User: A phenylalanine on one strand stands out in this site on the DUF306 domain-containing protein from Deinococcus. A 90-residue minibinder sits against it.

The target sequence: MSRSFPLLLALLCTTSFARTAVPAPLIGIWEQDQPVQTGAPPARLAISGAQLRGTYGCGRFEGRVSAAANSLTVRASMLPPAPNERCLYATTLPFVHDLNTVQRYVVSRDHLLVFAAGTRLSFNRIGFVTPAEK

The starting binder: NEDEVLDKLVIYKDKDFDLEKVPDKALEKAGKAEPKPLGKVLDKVQEKGFVFEDYLEKKGFLVLKYSKDKDNVLVLYVDEKQNYSNVEVQ

A model of the two together, with the target as the first chain:
Amino acid sequence: MSRSFPLLLALLCTTSFARTAVPAPLIGIWEQDQPVQTGAPPARLAISGAQLRGTYGCGRFEGRVSAAANSLTVRASMLPPAPNERCLYATTLPFVHDLNTVQRYVVSRDHLLVFAAGTRLSFNRIGFVTPAEK
Amino acid sequence: NEDEVLDKLVIYKDKDFDLEKVPDKALEKAGKAEPKPLGKVLDKVQEKGFVFEDYLEKKGFLVLKYSKDKDNVLVLYVDEKQNYSNVEVQ
Repeated sequence: MSRSFPLLLALLCTTSFARTAVPAPLIGIWEQDQPVQTGAPPARLAISGAQLRGTYGCGRFEGRVSAAANSLTVRASMLPPAPNERCLYATTLPFVHDLNTVQRYVVSRDHLLVFAAGTRLSFNRIGFVTPAEK
Repeated sequence: NEDEVLDKLVIYKDKDFDLEKVPDKALEKAGKAEPKPLGKVLDKVQEKGFVFEDYLEKKGFLVLKYSKDKDNVLVLYVDEKQNYSNVEVQ
């Protein structure tokens, strides 16, 4: 009896993962408009389809996003440093953690606000991403 | 009930509402208002046809401006705990 549940739970977890593209206004290249740390480049996000890629300081991260109405879920992870890259990730890890706590967002043509646990993050659009041709 | 709350939200007839002209008294009133979690209010505002346009952060508040049909403006005051209020601006 118990030996069949782990496989079914794994299948349920994977089948709940949708590949639906986020709403068009979220698609784009976004730059944090007021970086908290002096001397580091502002955070940048590229959102396309259901994927998110980004940088903050010396760190890179990637993950998946899903949105429905004004609800937003982000599941992002740090990428390993490049060879010979000296990055301690001290500023990047807390930022990625905050991204992974996001629950809600609002977006206009030029502005993206996301509401994370205990904080909110604001971005300006700095570029567009062309969706796959159809 | 979120529908009843939306019926009580202050809606202005001036699409040219200027975020830079939000008086400090409006922020003080927002700080004294009963805080309400954002919950689904953002979805309900959008369902009523309001489109998010712009924001300003002032004195610990995030001031969100929405508009509908050129004539209607709705403003949400979001505090640092991510609760909202909607108060009359003078």

What surrounds that ring?

Reply: The target's F115 shares a strand surface with V106 and L113, bordered by polar residues including N70, R104, S108, H111 and R120. All structures and binding outcomes here are computed predictions, not measurements. Each trial edits the running best binder, initially the starting design, and is compared with it.

User: What do F52M and L62D do in the first trial?

Reply: The binder's F52 rests on target V106, V107, S108 and L113, and its L62 on L113, F115 and R120. The modelled interaction gets much weaker, with no reliable placement for the binder. Losing a ring and putting charge against hydrophobic residues could both contribute.

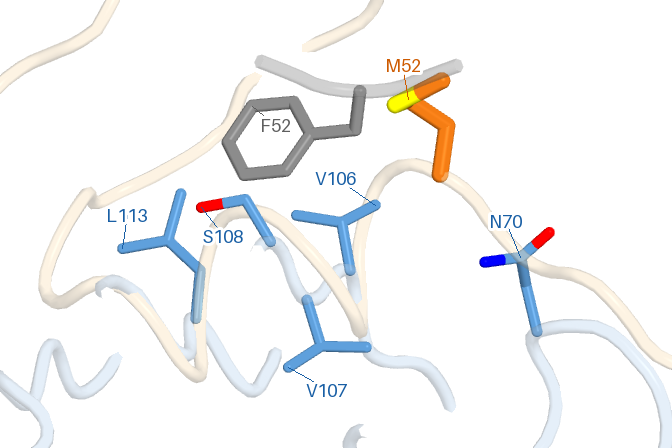
F52M overlaid on the earlier pose, with the old side chain gray, the new one orange, and target N70, V106, V107, S108 and L113 blue. Throughout, dashed lines are the polar contacts of just the one model drawn; some don't hold up in repeat predictions, and the text doesn't count them.

User: What about D43Y with E80R?

Reply: D43, on a binder helix, hydrogen-bonds to the backbone of target N70, while loop residue E80 grazes target R120. The pair is predicted to be very harmful. Y43 only brushes N70, and R80 brings positive charge near R120, so a lost bond and repulsion may combine.

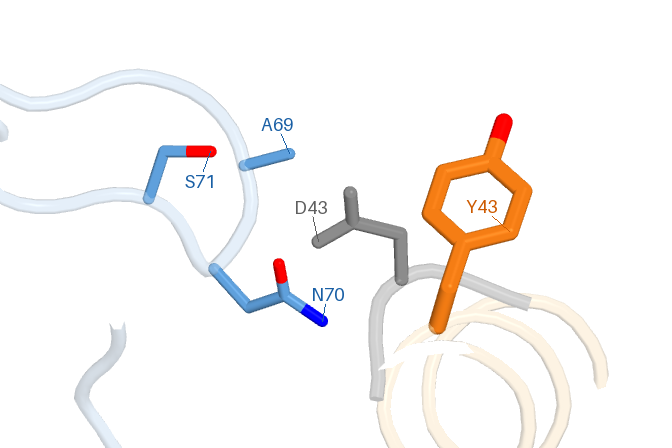
D43Y beside target A69, N70 and S71.

User: Suppose F52M comes with E57L?

Reply: F52 covers the target's V106 and L113 patch, and E57, on the same binder strand, forms a salt bridge with R120. The modelled interface deteriorates sharply, leaving no dependable pose. Leucine cannot make that bridge, though F52M is again a suspect.

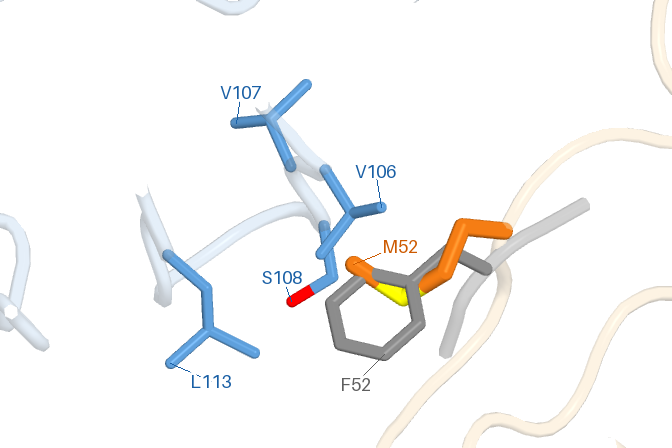
F52M near target V106, V107, S108 and L113.

User: How do G39I, F52L and Y66H fare?

Reply: The backbone of binder G39 bonds to target R104, F52 lies on V106 and L113, and Y66 skims V106. This is expected to be a far weaker binder, with no settled position. Isoleucine may crowd the glycine's loop, and leucine may not replace a flat ring.

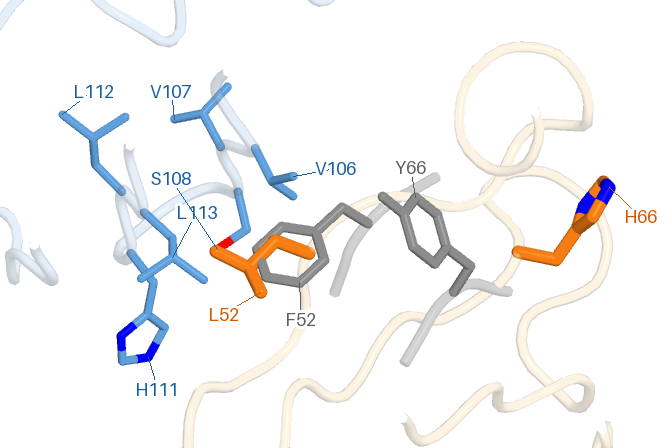
F52L and Y66H with target V106, S108, H111 and L113.

User: And F52V with E53P?

Reply: Next to F52 and its hydrophobic contacts, E53 makes a backbone hydrogen bond with target S108. The modelled interaction weakens greatly, and the pose becomes uncertain. Valine has less reach, while proline lacks the amide hydrogen that strands use for pairing; either could matter.

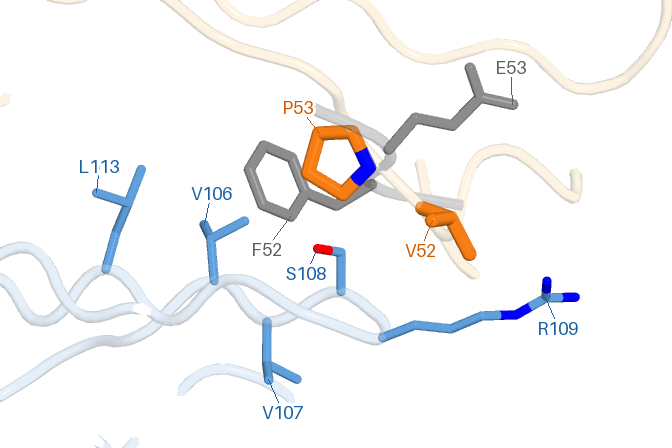
F52V and E53P near target V106, S108, R109 and L113.

User: What happens with L42I and E53L?

Reply: The binder's helical L42 leans on target N70 and V106, and E53 holds the backbone bond to S108. These edits are predicted to be harmful. I42 keeps both partners, but L53 merely grazes S108 and H111, so the missing bond is a plausible cause.

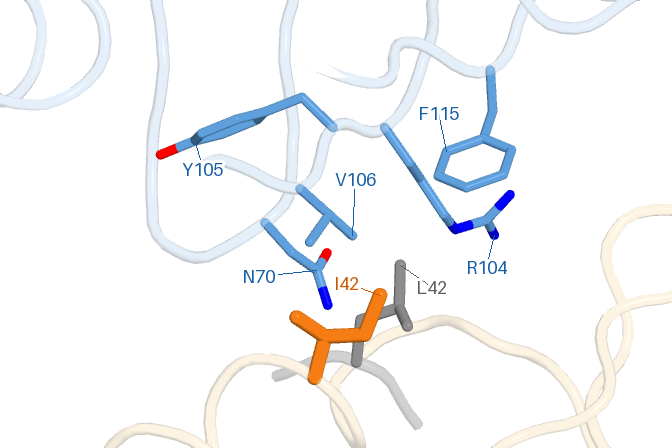
L42I facing target N70, R104, V106 and F115.

User: Next is F52Y with V78Y.

Reply: F52 sits against target V106 and L113, while strand residue V78 lightly touches F115 and R120. The modelled interface deteriorates severely, and no trustworthy pose emerges. The added hydroxyl at 52 may be unwelcome, or Y78 too bulky.

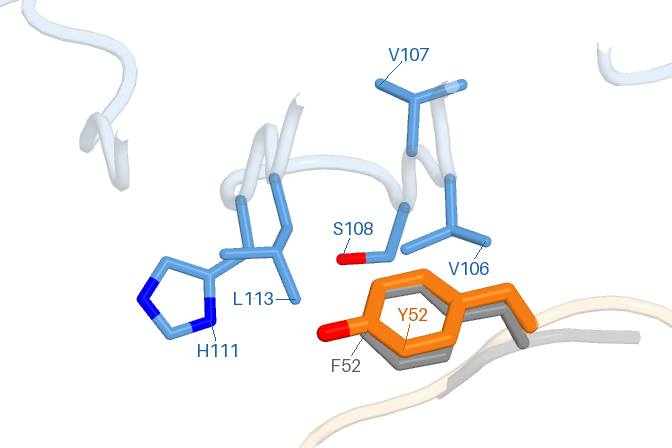
F52Y among target V106, S108, H111 and L113.

User: What of D54F, L62I and E80I?

Reply: The binder's D54 hydrogen-bonds to target H111, L62 contacts L113, F115 and R120, and E80 brushes R120. A much weaker binder is expected, without a clear placement. Phenylalanine cannot make the aspartate's bond, and isoleucine's branching may fit poorly at 62.

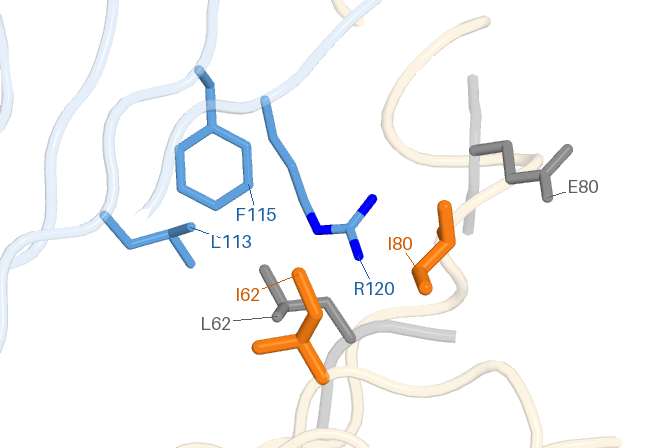
L62I and E80I near target L113, F115 and R120.

User: How about L42D and D54E?

Reply: L42 nestles against target N70 and V106, and D54 bonds to H111. The combination is predicted to be very harmful, and the complex cannot be modelled with confidence. Placing a carboxylate against valine is probably costly, but the edits are not separated.

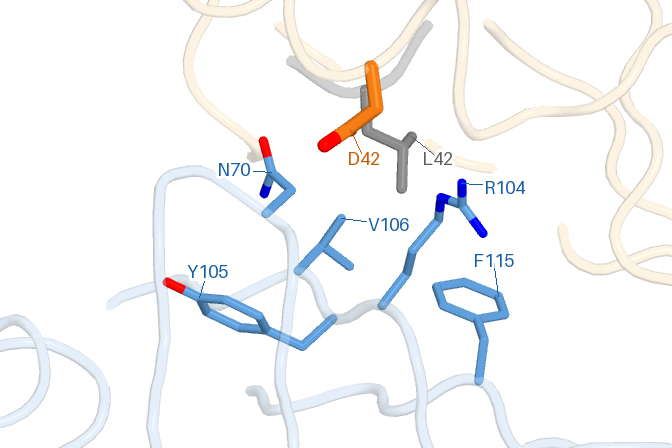
L42D overlaid on the earlier pose, near target N70, R104, V106 and F115.

User: And D43T with L62K?

Reply: D43 bonds to the target's N70 backbone, and L62 lies across L113, F115 and R120. The modelled interaction becomes far weaker, with no convincing pose. Lysine would bring positive charge to a greasy patch beside an arginine, and threonine may miss N70.

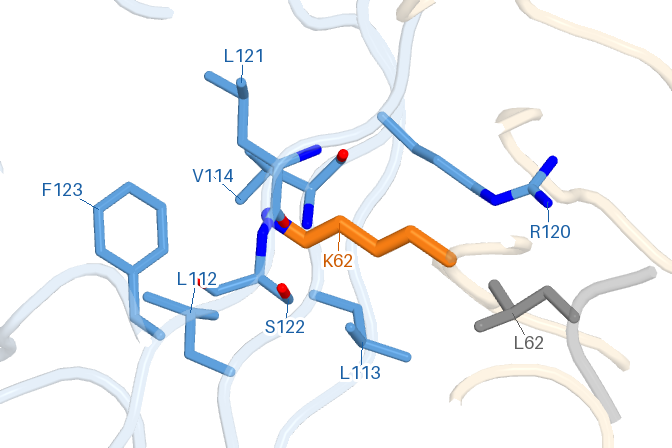
L62K overlaid on the earlier pose, near target L113, R120 and S122.

User: What follows from L38H, Y55P and E80W?

Reply: The binder's L38 touches target F115, and E80 skims R120. Y55 bonds to D33 and rests on H111, L113 and S122. The modelled interface deteriorates badly, leaving the placement unresolved. Proline removes both ring and hydroxyl and may distort the strand, though the other edits could share the blame.

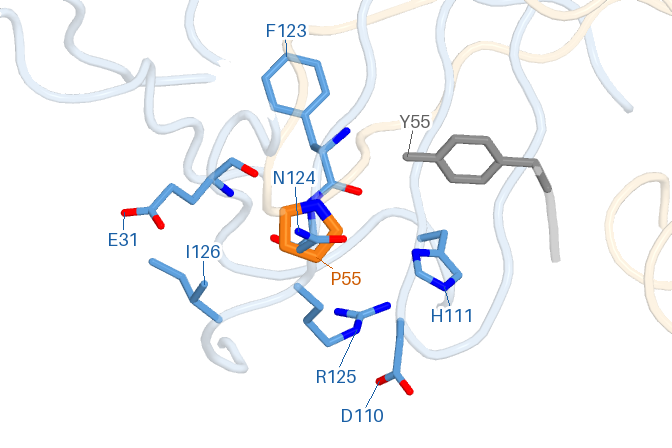
Y55P overlaid on the earlier pose, near target E31, D110, H111 and N124.

User: What about G39A, D54I and V78E?

Reply: G39 bonds through its backbone to target R104, D54 bonds to H111, and V78 grazes F115 and R120. This variant is expected to be a much weaker binder, again without a reliable pose. Isoleucine cannot bond to H111 as aspartate does, and position 39 may lack room for even a methyl.

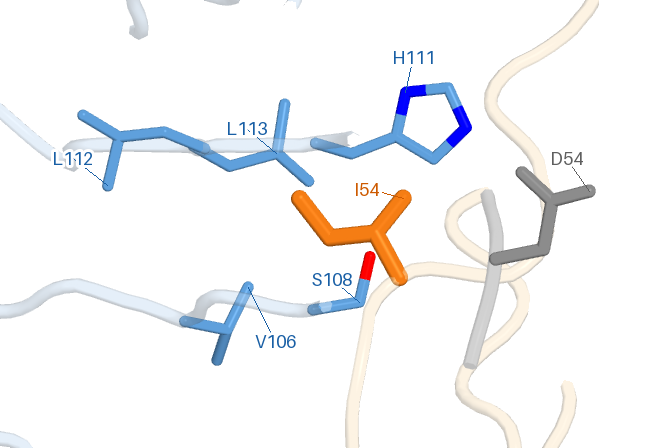
D54I overlaid on the earlier pose, near target S108, H111 and L113.

User: How do Y77L and Q82N fare?

Reply: The binder's Y77 has no lasting target contact. Loop residue Q82 rests on F115 and bonds to the backbone of target A116 and T119. The modelled interaction gets stronger, and both edits enter the running best. N82 keeps those contacts, L77 stays uninvolved, and binder D43 shifts its bond from N70's backbone to its side chain. The contacts do not explain the gain.

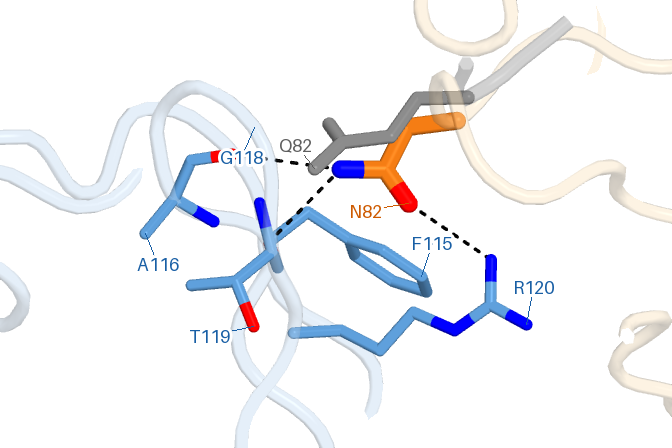
Q82N with target F115, A116, T119 and R120.

User: On that design, what do D43E, L62I and D79N do?

Reply: D43 bonds to target N70, L62 now contacts F115 and R120, and D79 has a backbone bond with R120. The modelled interface deteriorates. N79 keeps its bond, but E43 hardly reaches N70 and I62 loses F115. Binder E80 gains a backbone bond to R120, while F52 loses L113 and E57 its salt bridge. Side-chain shape at 43 and 62 may matter even when chemistry is conserved.

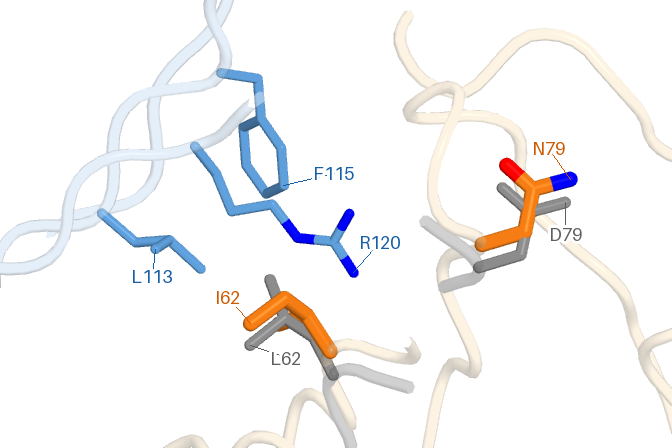
L62I and D79N near target L113, F115 and R120.

User: And D54E with D79R?

Reply: D54 bonds to target H111, and D79's backbone to R120. The pair is predicted to be harmless, with about the same result, and is not carried forward. Both bonds disappear, as do a few others, but binder E2 and E80 form salt bridges with target R104 and R120, perhaps compensating. This hints that L42D was the costlier partner of D54E earlier.

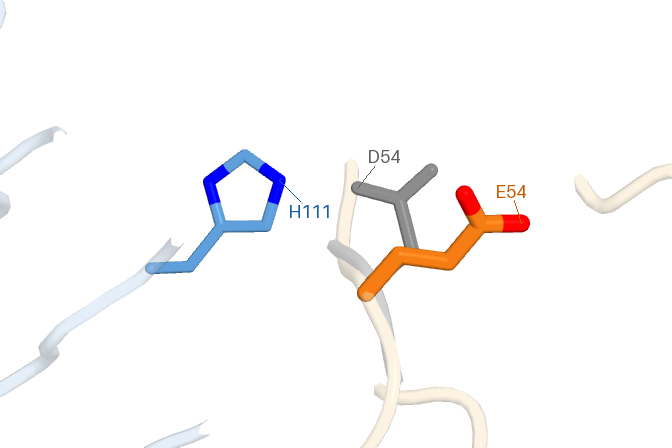
D54E beside target H111.

User: What happens with L42F, E53D and E80S?

Reply: L42 contacts target N70 and V106, E53 has the backbone bond to S108, and E80 brushes G118 and R120. This is expected to be a stronger binder and becomes the running best. F42 reaches R104 and F115 as well as N70 and V106, while D53 and S80 behave like their predecessors. Binder G39 and D43 regain bonds to R104 and the N70 backbone. The ring's wider coverage is the likeliest reason, although three edits came together.

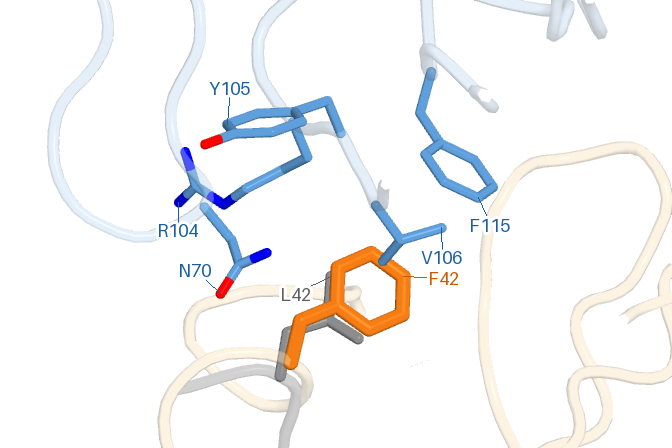
L42F among target N70, R104, V106 and F115.

User: Then F42A with Y66F?

Reply: F42 spans target N70, R104, V106 and F115, while Y66 skims V106. The modelled interaction gets much weaker. A42 only grazes N70, and binder G39 and D43 lose their bonds to R104 and N70. Since F66 behaves like the tyrosine, the lost bulk at 42 is probably responsible.

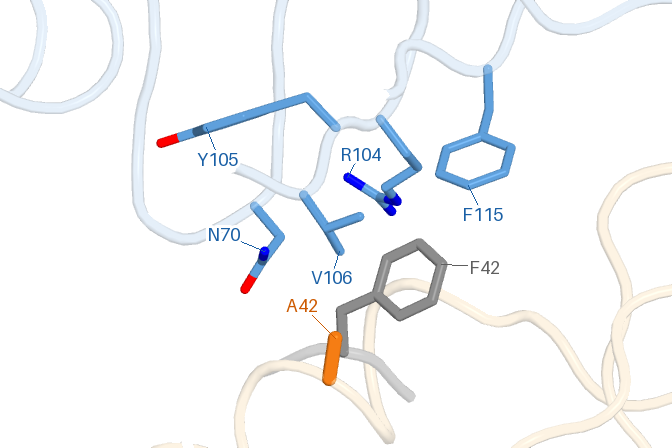
F42A facing target N70, R104, V106 and F115.

User: What about D54P and Y66W?

Reply: D54 bonds to target H111, and Y66 has slight contact with V106. Together the edits are predicted to be harmful. W66 settles onto V106, but P54 leaves H111, binder D53 trades its backbone bond with S108 for side-chain contact, Y55 loses its bond to S122, and F42 loses R104. Proline probably disturbs the strand.

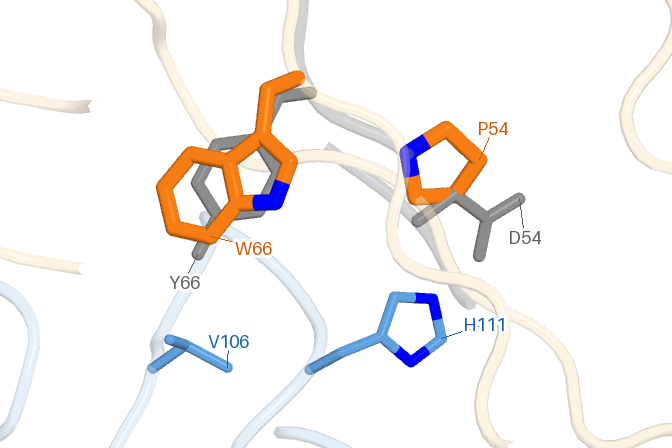
Y66W and D54P with target V106 and H111.

User: Which design is best overall, and what does this target want?

Reply: The best carries L42F, E53D, Y77L, E80S and Q82N. It is expected to be a stronger binder than the start, and its interface is confidently modelled.

Its sequence: NEDEVLDKLVIYKDKDFDLEKVPDKALEKAGKAEPKPLGKVFDKVQEKGFVFDDYLEKKGFLVLKYSKDKDNVLVLLVDSKNNYSNVEVQ

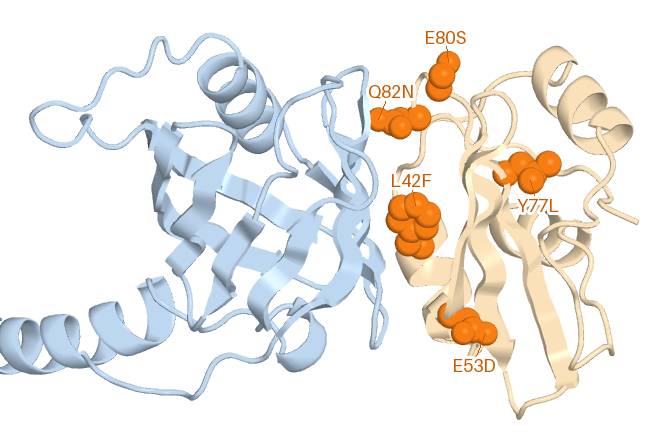
The final complex, target pale blue and binder pale orange, with side chains that differ from the start as orange spheres.

The predictions favor hydrophobic cover for target V106, L113 and F115: phenylalanines at binder positions 42 and 52, leucines at 38 and 62, and a tyrosine at 55 that also bonds to D33 and S122. Every variant replacing F52 or L62 fares worse, though always alongside other edits.

Around that core, they favor glycine at 39 for target R104, aspartate at 43 for N70, and a short amide at 82 for A116 and T119. An acidic residue suits 53, whose backbone bonds to S108, and 54, which faces H111. The binder's backbone at 60 and 79 holds R120, although the bonds from 54 and 79 appear replaceable. The predictions argue against charge at 42 or 62, shrinking 42, and proline anywhere from 53 to 55.